Mutating a nanobody against a TfoX N-terminal domain

The target was a bacterial TfoX N-terminal domain-containing protein.

Target sequence: MATTQEFADKVCRRMAPFGNVRRRKMFGEYLVYVNERPVLTLCDNRVFVKKLPQVAVLMADAECGYPYEGAKEAYLLNLGDDARIDALLPMLMEHTPLPKPRKKKSE

Starting nanobody, numbered sequentially rather than by an antibody scheme: QVQLQESGGGSVQPGGSLTLSCAASGYLSSLFMVGWFRQAPGKENEGVAAIFIRSGRTTYADSVKGRFTISRDNAKDTVYLRMNSLKPEDTAIYYCASPKDPDDRFDGWAYWGQGTQVTVSS

Computed backbone of the complex, before any changes:
């Protein structure tokens, strides 16, 4: 039920060629940003990609799963699949919306 | 729309226990999940525990795992955070929150309570 820091580090290193990589940890899992776009969700030491229409053809044969209960189904990404990653990340960076500003608290 | 209200904060000695409550009057069964966050002075807001309302499944930050327990009582529209083995570093304002959209678990926590202070002093 969690993603290890070692796994998150590995994913972030693999993403470095695509831009500035940042991650956010919450409840033992991670969200990975490239150029401030939240492109990968890391849950249970697995890498998930949102099912954006723009990547559907590239990801047509990908395994799918749920990052956590209640989430929409997402594609699973194999970190060893360099050709797919190299094609996918530019598309994700182009089509993934920038996140809303995070709220820290209401007063 | 969604209104959350925390209670149960206070001061306790290290090793002590407290239970926080988050009232979601009339709304709890309609929420996707409820989480507890904390913010200590000069530090970023940290998610510490969350519960998925329909299933009761829970998740925890590493820093509190084994010490804190989140639970819910649907009949009372209330979520609880039982905090055991409290340490001075647990001192913070604790907030309960709920996301607006299930897919925004990281950046979409839109509904927040007012906060309740927990102080653990040596």
């Amino acid at each position: 039920m969690a993603t290890t820091q070692e796994f998150a580090d590995k994913v972030c290193r693999r993403m470095a060629p695509f831009g500035n990589v940042r991650r956010r940890k919450m409840f033992g899992e991670y969200l990975v940003y490239v150029n401030e776009r939240p492109v990968l969700t890391l849950c249970d030491n697995r890498v998930f990609v949102k099912k954006l229409p723009q990547v559907a053809v590239l990801m047509a044969d990908a395994e799918c799963g749920y990052p956590y209960e209640g989430a929409k189904e997402a594609y699973l990404l194999n970190l060893g699949d360099d050709a797919r990653i190299d094609a996918l990340l530019p598309m994700l960076m182009e089509h993934t919306p920038l996140p809303k500003p995070r709220k820290k608290k209401s007063e | 729309q969604v209104q959350l209200q925390e209670s149960g904060g206070g001061s306790v000695q290290p090793g002590g226990s407290l239970t926080l409550s988050c009232a979601a009057s009339g709304y709890l069964s309609s929420l996707f999940m409820v989480g507890w966050f904390r913010q200590a002075p000069g530090k970023e807001n940290e998610g510490v525990a969350a519960i998925f309302i329909r299933s009761g499944r829970t998740t925890y930050a590493d820093s509190v795992k084994g010490r804190f327990t989140i639970s819910r009582d649907n009949a009372k529209d209330t979520v609880y955070l039982r905090m055991n083995s409290l340490k001075p570093e647990d001192t913070a304002i604790y907030y309960c929150a709920s996301p607006k959209d299930p897919d925004d678990r990281f950046d979409g926590w839109a509904y927040w309570g007012q906060g309740t202070q927990v102080t653990v002093s040596s």

All structures and binding effects described here were inferred by computation, not observed in experiments.

The first design changed phenylalanine 32 to valine in the binder's CDR1, where the ring had rested against the target's Glu69 and Gly70. Under this mutation, interaction with the target was predicted to be essentially unaffected, and the starting design remained the reference. Valine only grazed those two residues, which suggested that the ring's packing had contributed little.

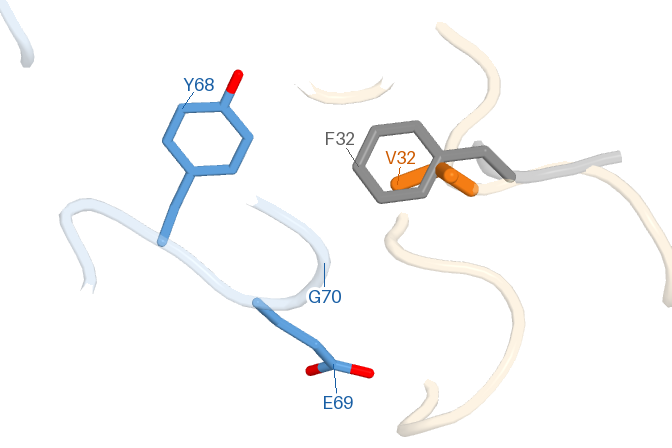
Phenylalanine 32 to valine beside target Tyr68, Glu69 and Gly70, with the old side chain gray, the new one orange and target residues blue. Only one of the repeated predictions is pictured each time, with dashes for its possible hydrogen bonds; some don't hold up in repeat predictions, and the text doesn't count them.

The second design changed arginine 57 to leucine and threonine 59 to tryptophan, both in CDR2. The arginine had brushed the target's Met1 and Glu69, while the threonine had packed against target Phe27 and hydrogen bonded to its backbone. The modelled grip on the target tightened, and this design became the reference. Leu57 made no lasting contact, but Trp59 kept the hydrogen bond and covered both Phe27 and Gly28. Elsewhere, binder Ser55 gained a backbone hydrogen bond to target Glu69, binder Pro102 met target Gly70, and binder Arg105 bonded to the backbone of target Met26. A broad ring plausibly suited the exposed backbone of a glycine, although this design could not separate the two mutations.

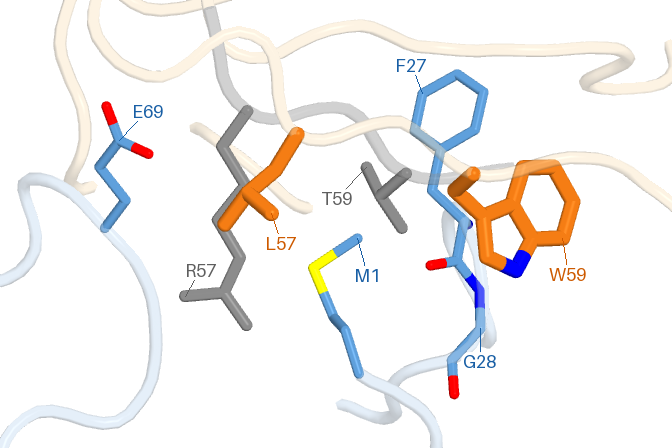
Threonine 59 to tryptophan and arginine 57 to leucine, with target Met1, Phe27, Gly28 and Glu69.

The third design changed phenylalanine 32 to tyrosine. In the new reference, this ring lay against the target's Tyr68 and Gly70. With the tyrosine included, the binder was expected to fall far short of the reference, and the mutation was dropped. No reliable binding pose emerged. Since the smaller valine had been tolerated, the added hydroxyl may have been hard to accommodate in this particular arrangement of the interface.

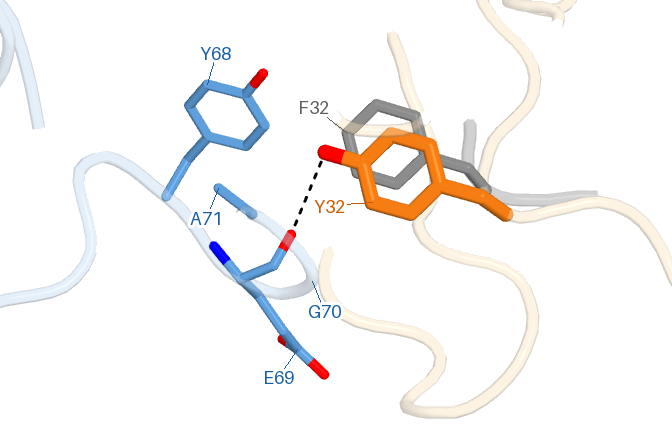
Phenylalanine 32 to tyrosine, with target Tyr68, Glu69, Gly70 and Ala71.

The fourth design changed phenylalanine 52 to asparagine in CDR2, removing a ring that had packed against the target's Glu69. For this variant, the interface was predicted to bind far worse, so the reference stood. The complex could not be modelled with confidence. A short polar amide probably could not replace the broad surface that phenylalanine offered to the glutamate's hydrocarbon stem.

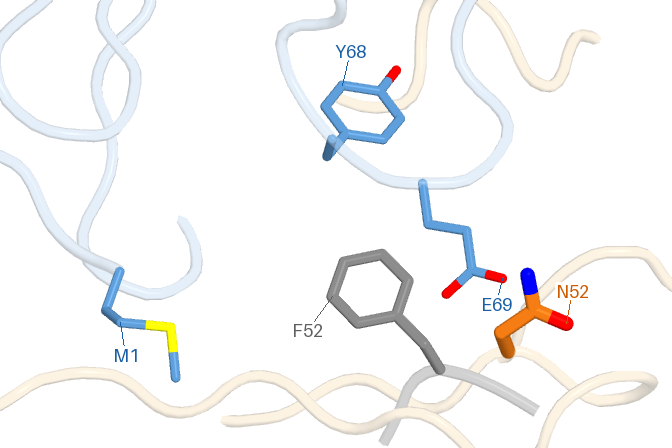
Phenylalanine 52 to asparagine, with target Met1, Tyr68 and Glu69.

The fifth design combined phenylalanine 52 to methionine with aspartate 107 to alanine in CDR3. The phenylalanine had touched target Glu69, and the aspartate had lain against target Arg24 while hydrogen bonding to target Tyr33. Under this pair, the computed interaction was strongly disfavoured, and neither mutation was kept. There was no dependable pose to inspect. The loss of an aromatic ring, of a negative charge, or of both could have been responsible.

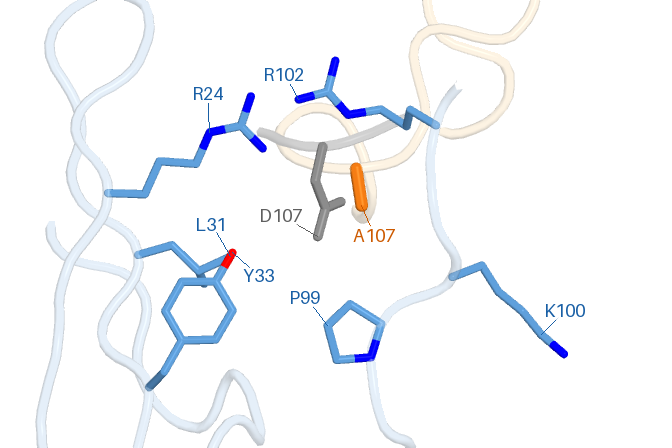
Aspartate 107 to alanine, with nearby target residues including Arg24, Leu31 and Tyr33.

The sixth design changed only aspartate 107 to leucine, again replacing the binder's partner for target Arg24 and Tyr33. The predicted grip loosened greatly, and the reference was retained. The binder found no convincing placement. Leucine resembles aspartate in its branching but can neither accept a side-chain hydrogen bond nor balance an arginine's charge. The carboxylate therefore seemed important, which would also fit the result with alanine.

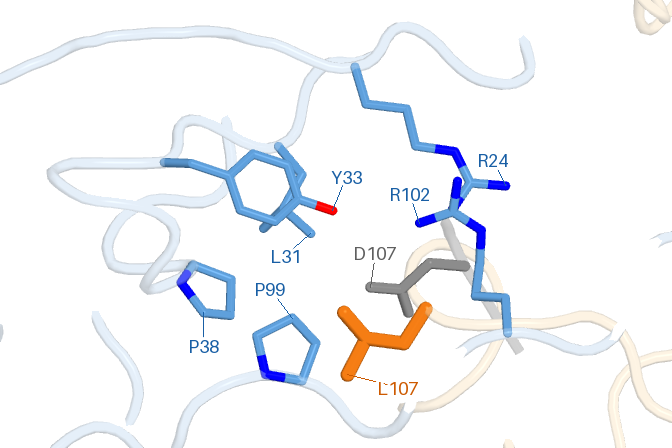
Aspartate 107 to leucine, with nearby target residues including Arg24, Leu31 and Tyr33.

The seventh design changed aspartate 104 to glutamate, at a CDR3 position that had no persistent target contact in the reference. With glutamate in place, the binder was expected to track the reference closely, and the mutation was not adopted. The longer side chain found no stable partner either. Keeping the charge while adding one methylene apparently mattered little.

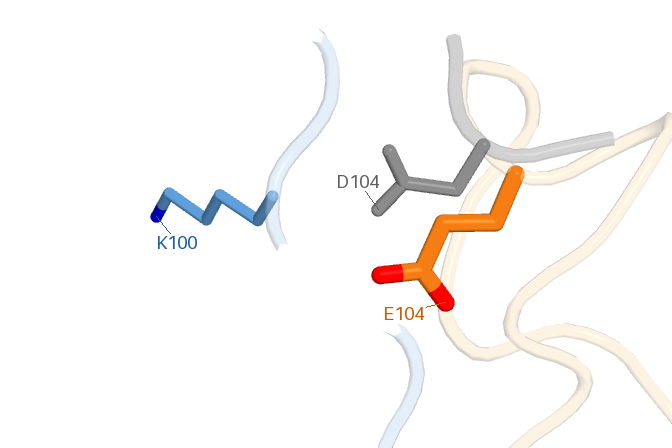
Aspartate 104 to glutamate, with target Lys100.

The eighth design changed tryptophan 109 to tyrosine in CDR3, where the indole had rested on the target's Phe27. For this variant, the interface was predicted to bind better, and it became the reference. Tyr109 packed against both Met26 and Phe27 of the target. Binder Met33 also reached target Phe27, and binder Phe106 reached target Tyr68, although binder Tyr95 left target Lys105 and binder Asp107 lost its bond to target Tyr33. The smaller ring may have let the binder settle more closely around the hydrophobic Met26 and Phe27.

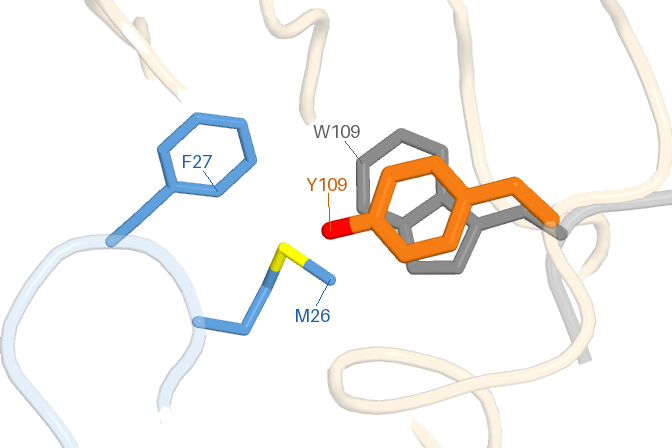
Tryptophan 109 to tyrosine, with target Met26 and Phe27.

The ninth design tried phenylalanine 32 to tyrosine on this updated reference, in which the phenylalanine touched only target Tyr68. Under this mutation, the modelled interaction was heavily disfavoured, and phenylalanine stayed. Once more there was no trustworthy pose. Whatever hindered the hydroxyl had apparently survived the change at binder position 109.

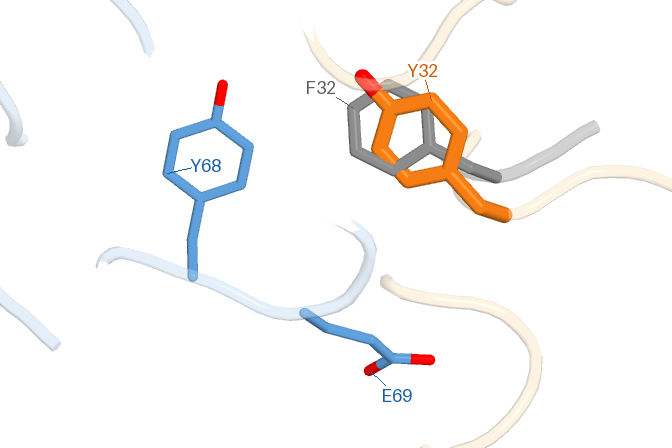
Phenylalanine 32 to tyrosine, with target Tyr68 and Glu69.

The tenth design changed phenylalanine 52 to lysine, replacing the ring that lay against target Glu69. The computed grip loosened sharply, leaving the reference unchanged. No pose could be assigned with confidence. A lysine beside a glutamate might have formed a salt bridge, but opposite charge was evidently not enough. Together with the asparagine and methionine designs, this suggested a need for a flat, rigid side chain.

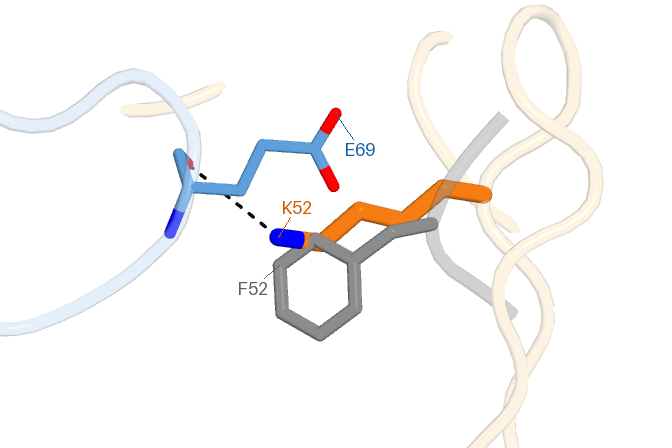
Phenylalanine 52 to lysine, with target Glu69.

The eleventh design changed aspartate 104 to leucine. The aspartate still had no regular partner on the target. With leucine present, the binder was expected to underperform the reference by a wide margin, and the mutation was discarded. The model gave no reliable pose, and direct contacts did not explain why. Because glutamate had been tolerated, an acidic or at least polar residue may have helped shape CDR3 or complemented the target's lysine-rich tail from a distance.

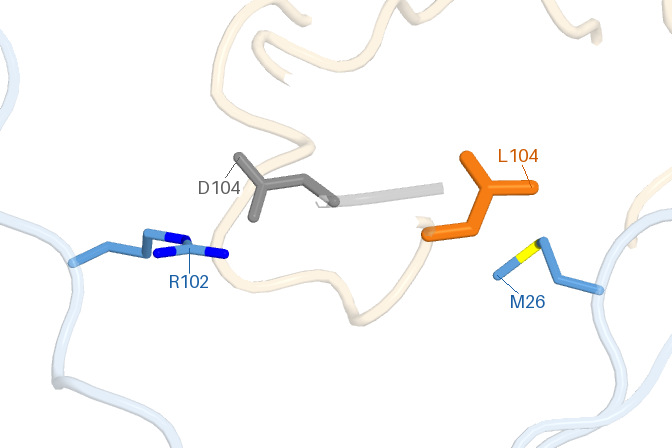
Aspartate 104 to leucine, overlaid on the reference pose, with target Met26 and Arg102.

The twelfth design changed arginine 105 to phenylalanine in CDR3. The arginine had hydrogen bonded to the backbone of target Met26 and Phe27 and packed against target Glu29 and Tyr68. For this variant, the interface was predicted to bind far better, and it became the reference. Phe105 gave up the hydrogen bonds but packed against all four residues. Target Tyr68 also gained contact with binder Phe52 and lost it with binder Phe106. Flanked by a methionine and two aromatic rings, this site probably suited a nonpolar ring better than a charged group that was costly to strip of water.

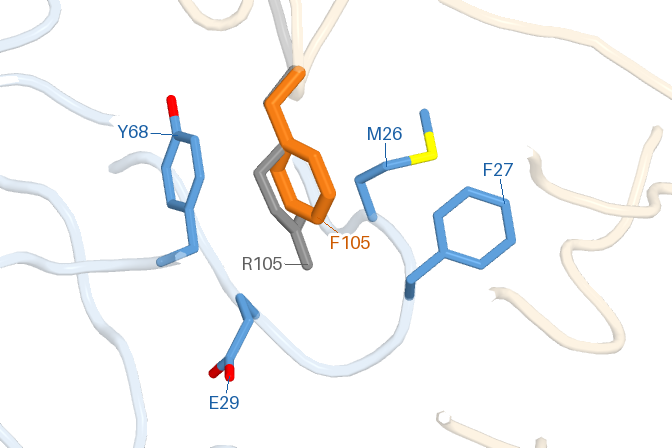
Arginine 105 to phenylalanine, with target Met26, Phe27, Glu29 and Tyr68.

The thirteenth design returned to phenylalanine 32 to tyrosine, now alongside Phe105. The original ring still leaned on target Tyr68. Under this mutation, the predicted interaction was about the same, and the reference was kept. Tyr32 packed against target Gly70 instead. The mutation that had twice been disruptive was now tolerated, perhaps because Phe105 anchored the binder well enough for this ring to shift. Its effect thus depended on the surrounding sequence.

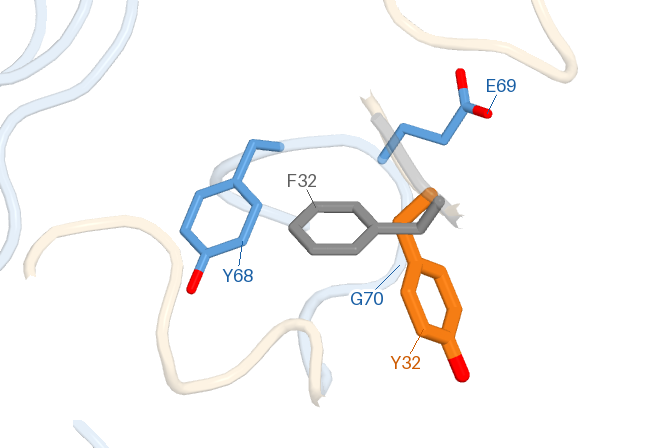
Phenylalanine 32 to tyrosine, with target Tyr68, Glu69 and Gly70.

The fourteenth design paired aspartate 104 to glutamate with tyrosine 109 to tryptophan. The aspartate had lacked a steady contact, whereas the tyrosine had covered target Met26 and Phe27. The modelled grip loosened, and the pair was rejected. Glu104 remained without a partner, Trp109 touched only Phe27, and binder Phe52 lost target Tyr68. Tryptophan was the likelier cause, since glutamate alone had earlier been neutral and tyrosine had earlier improved on tryptophan.

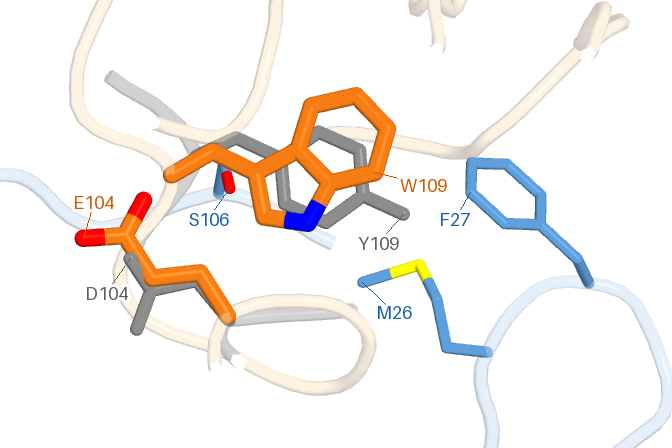
Tyrosine 109 to tryptophan and aspartate 104 to glutamate, with target Met26, Phe27 and Ser106.

The fifteenth design changed leucine 57 to arginine, restoring the starting residue where leucine had made no consistent contact. With arginine included, the binder was expected to stay level with the reference, so leucine was carried forward. Arg57 packed against target Met1 and formed a salt bridge with target Asp44, yet these contacts brought no clear benefit, perhaps because they were exposed to water. This indifference suggested that Trp59 had supplied the gain in the second design.

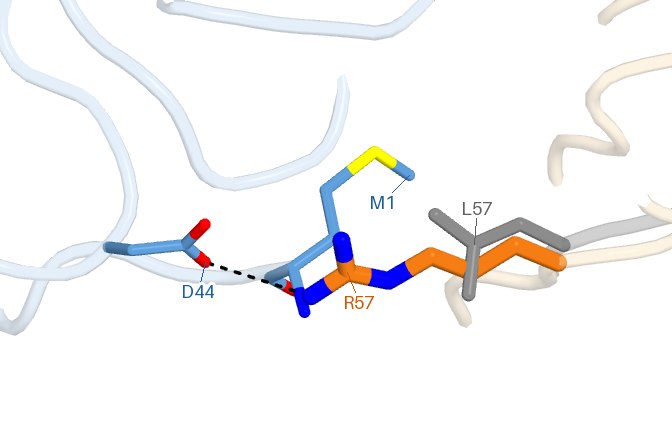
Leucine 57 to arginine, with target Met1 and Asp44.

The sixteenth design combined tryptophan 59 to threonine with phenylalanine 105 to tyrosine. The tryptophan had covered target Phe27 and Gly28, and the phenylalanine had touched target Met26, Phe27, Glu29 and Tyr68. For this variant, the interface was predicted to bind much worse, and the reference held. The pose shifted. Thr59 packed on Phe27 and bonded to its backbone but missed Gly28, while Tyr105 retained only Phe27 and Tyr68. Binder Asp103 gained packing on target Lys72, but binder Asp107 and Tyr109 lost theirs on target Arg24 and Phe27, respectively. Either the smaller side chain at 59 or the hydroxyl at 105 could have unsettled the fit.

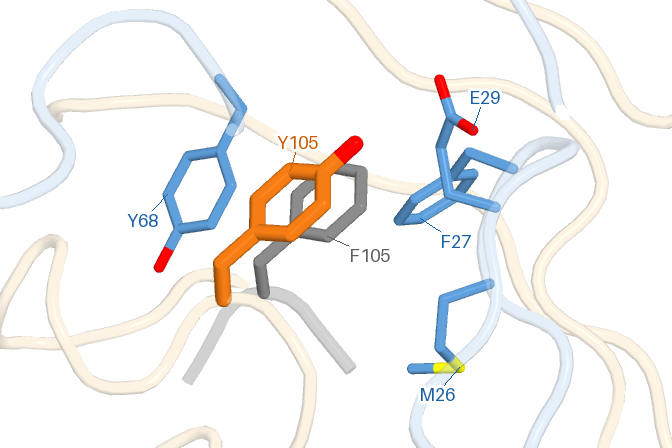
Phenylalanine 105 to tyrosine, with target Met26, Phe27, Glu29 and Tyr68.

The seventeenth design changed tyrosine 109 to phenylalanine, removing the hydroxyl from a ring that lay against target Met26 and Phe27. Under this mutation, the computed interaction was disfavoured, and tyrosine was retained. Phe109 kept both contacts, but binder Phe105 lost target Glu29. Binder Asp107 lost its packing and salt bridge with target Arg24, gaining instead a backbone hydrogen bond with target Lys103. The hydroxyl may therefore have helped position the rest of CDR3.

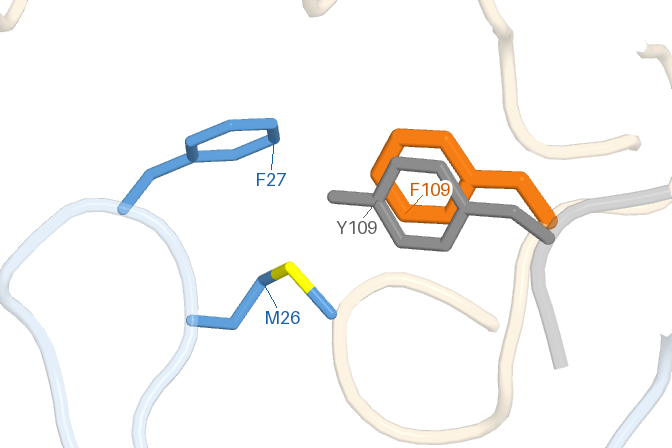
Tyrosine 109 to phenylalanine, with target Met26 and Phe27.

The twelfth design was the best overall, with a confidently modelled interface and much better predicted binding than the start. It carried arginine 57 to leucine, threonine 59 to tryptophan, arginine 105 to phenylalanine and tryptophan 109 to tyrosine.

Final sequence: QVQLQESGGGSVQPGGSLTLSCAASGYLSSLFMVGWFRQAPGKENEGVAAIFIRSGLTWYADSVKGRFTISRDNAKDTVYLRMNSLKPEDTAIYYCASPKDPDDFFDGYAYWGQGTQVTVSS

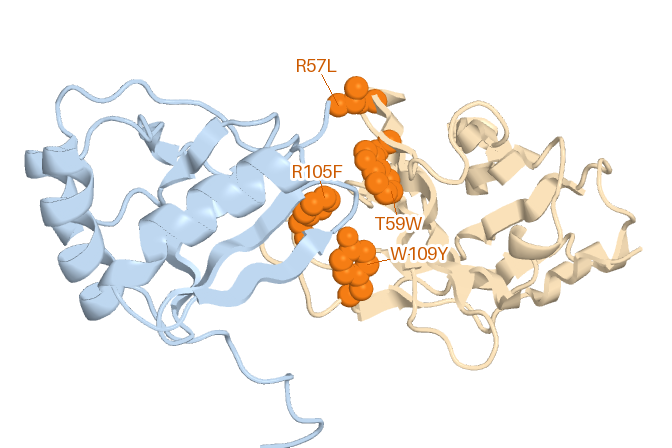
The final complex, with the target pale blue, the binder pale orange and the side chains that differ from the start as orange spheres.

Taken together, the predictions favoured enclosing the target's Met26 and Phe27 with aromatic side chains. On the binder, this meant phenylalanine at 105, which also reached target Tyr68, tyrosine rather than tryptophan or phenylalanine at 109, and probably tryptophan at 59. Binder Met33, Phe37, Ala50 and Phe106 completed this packing, though they were never varied. At the target's Tyr68 to Lys72 loop, the predictions favoured phenylalanine at binder position 52, accompanied in the model by untested polar contacts from binder Arg54 and Ser55 to Glu69 and from binder Asp103 to Lys72. They also favoured aspartate at binder position 107, facing target Arg24, and an acidic residue at 104.

The predictions argued against polar or flexible replacements at binder position 52, nonpolar ones at 104 and 107, and arginine at 105. Position 57 accepted leucine or arginine, while tyrosine at 32 offered no gain and was tolerated only once Phe105 was present.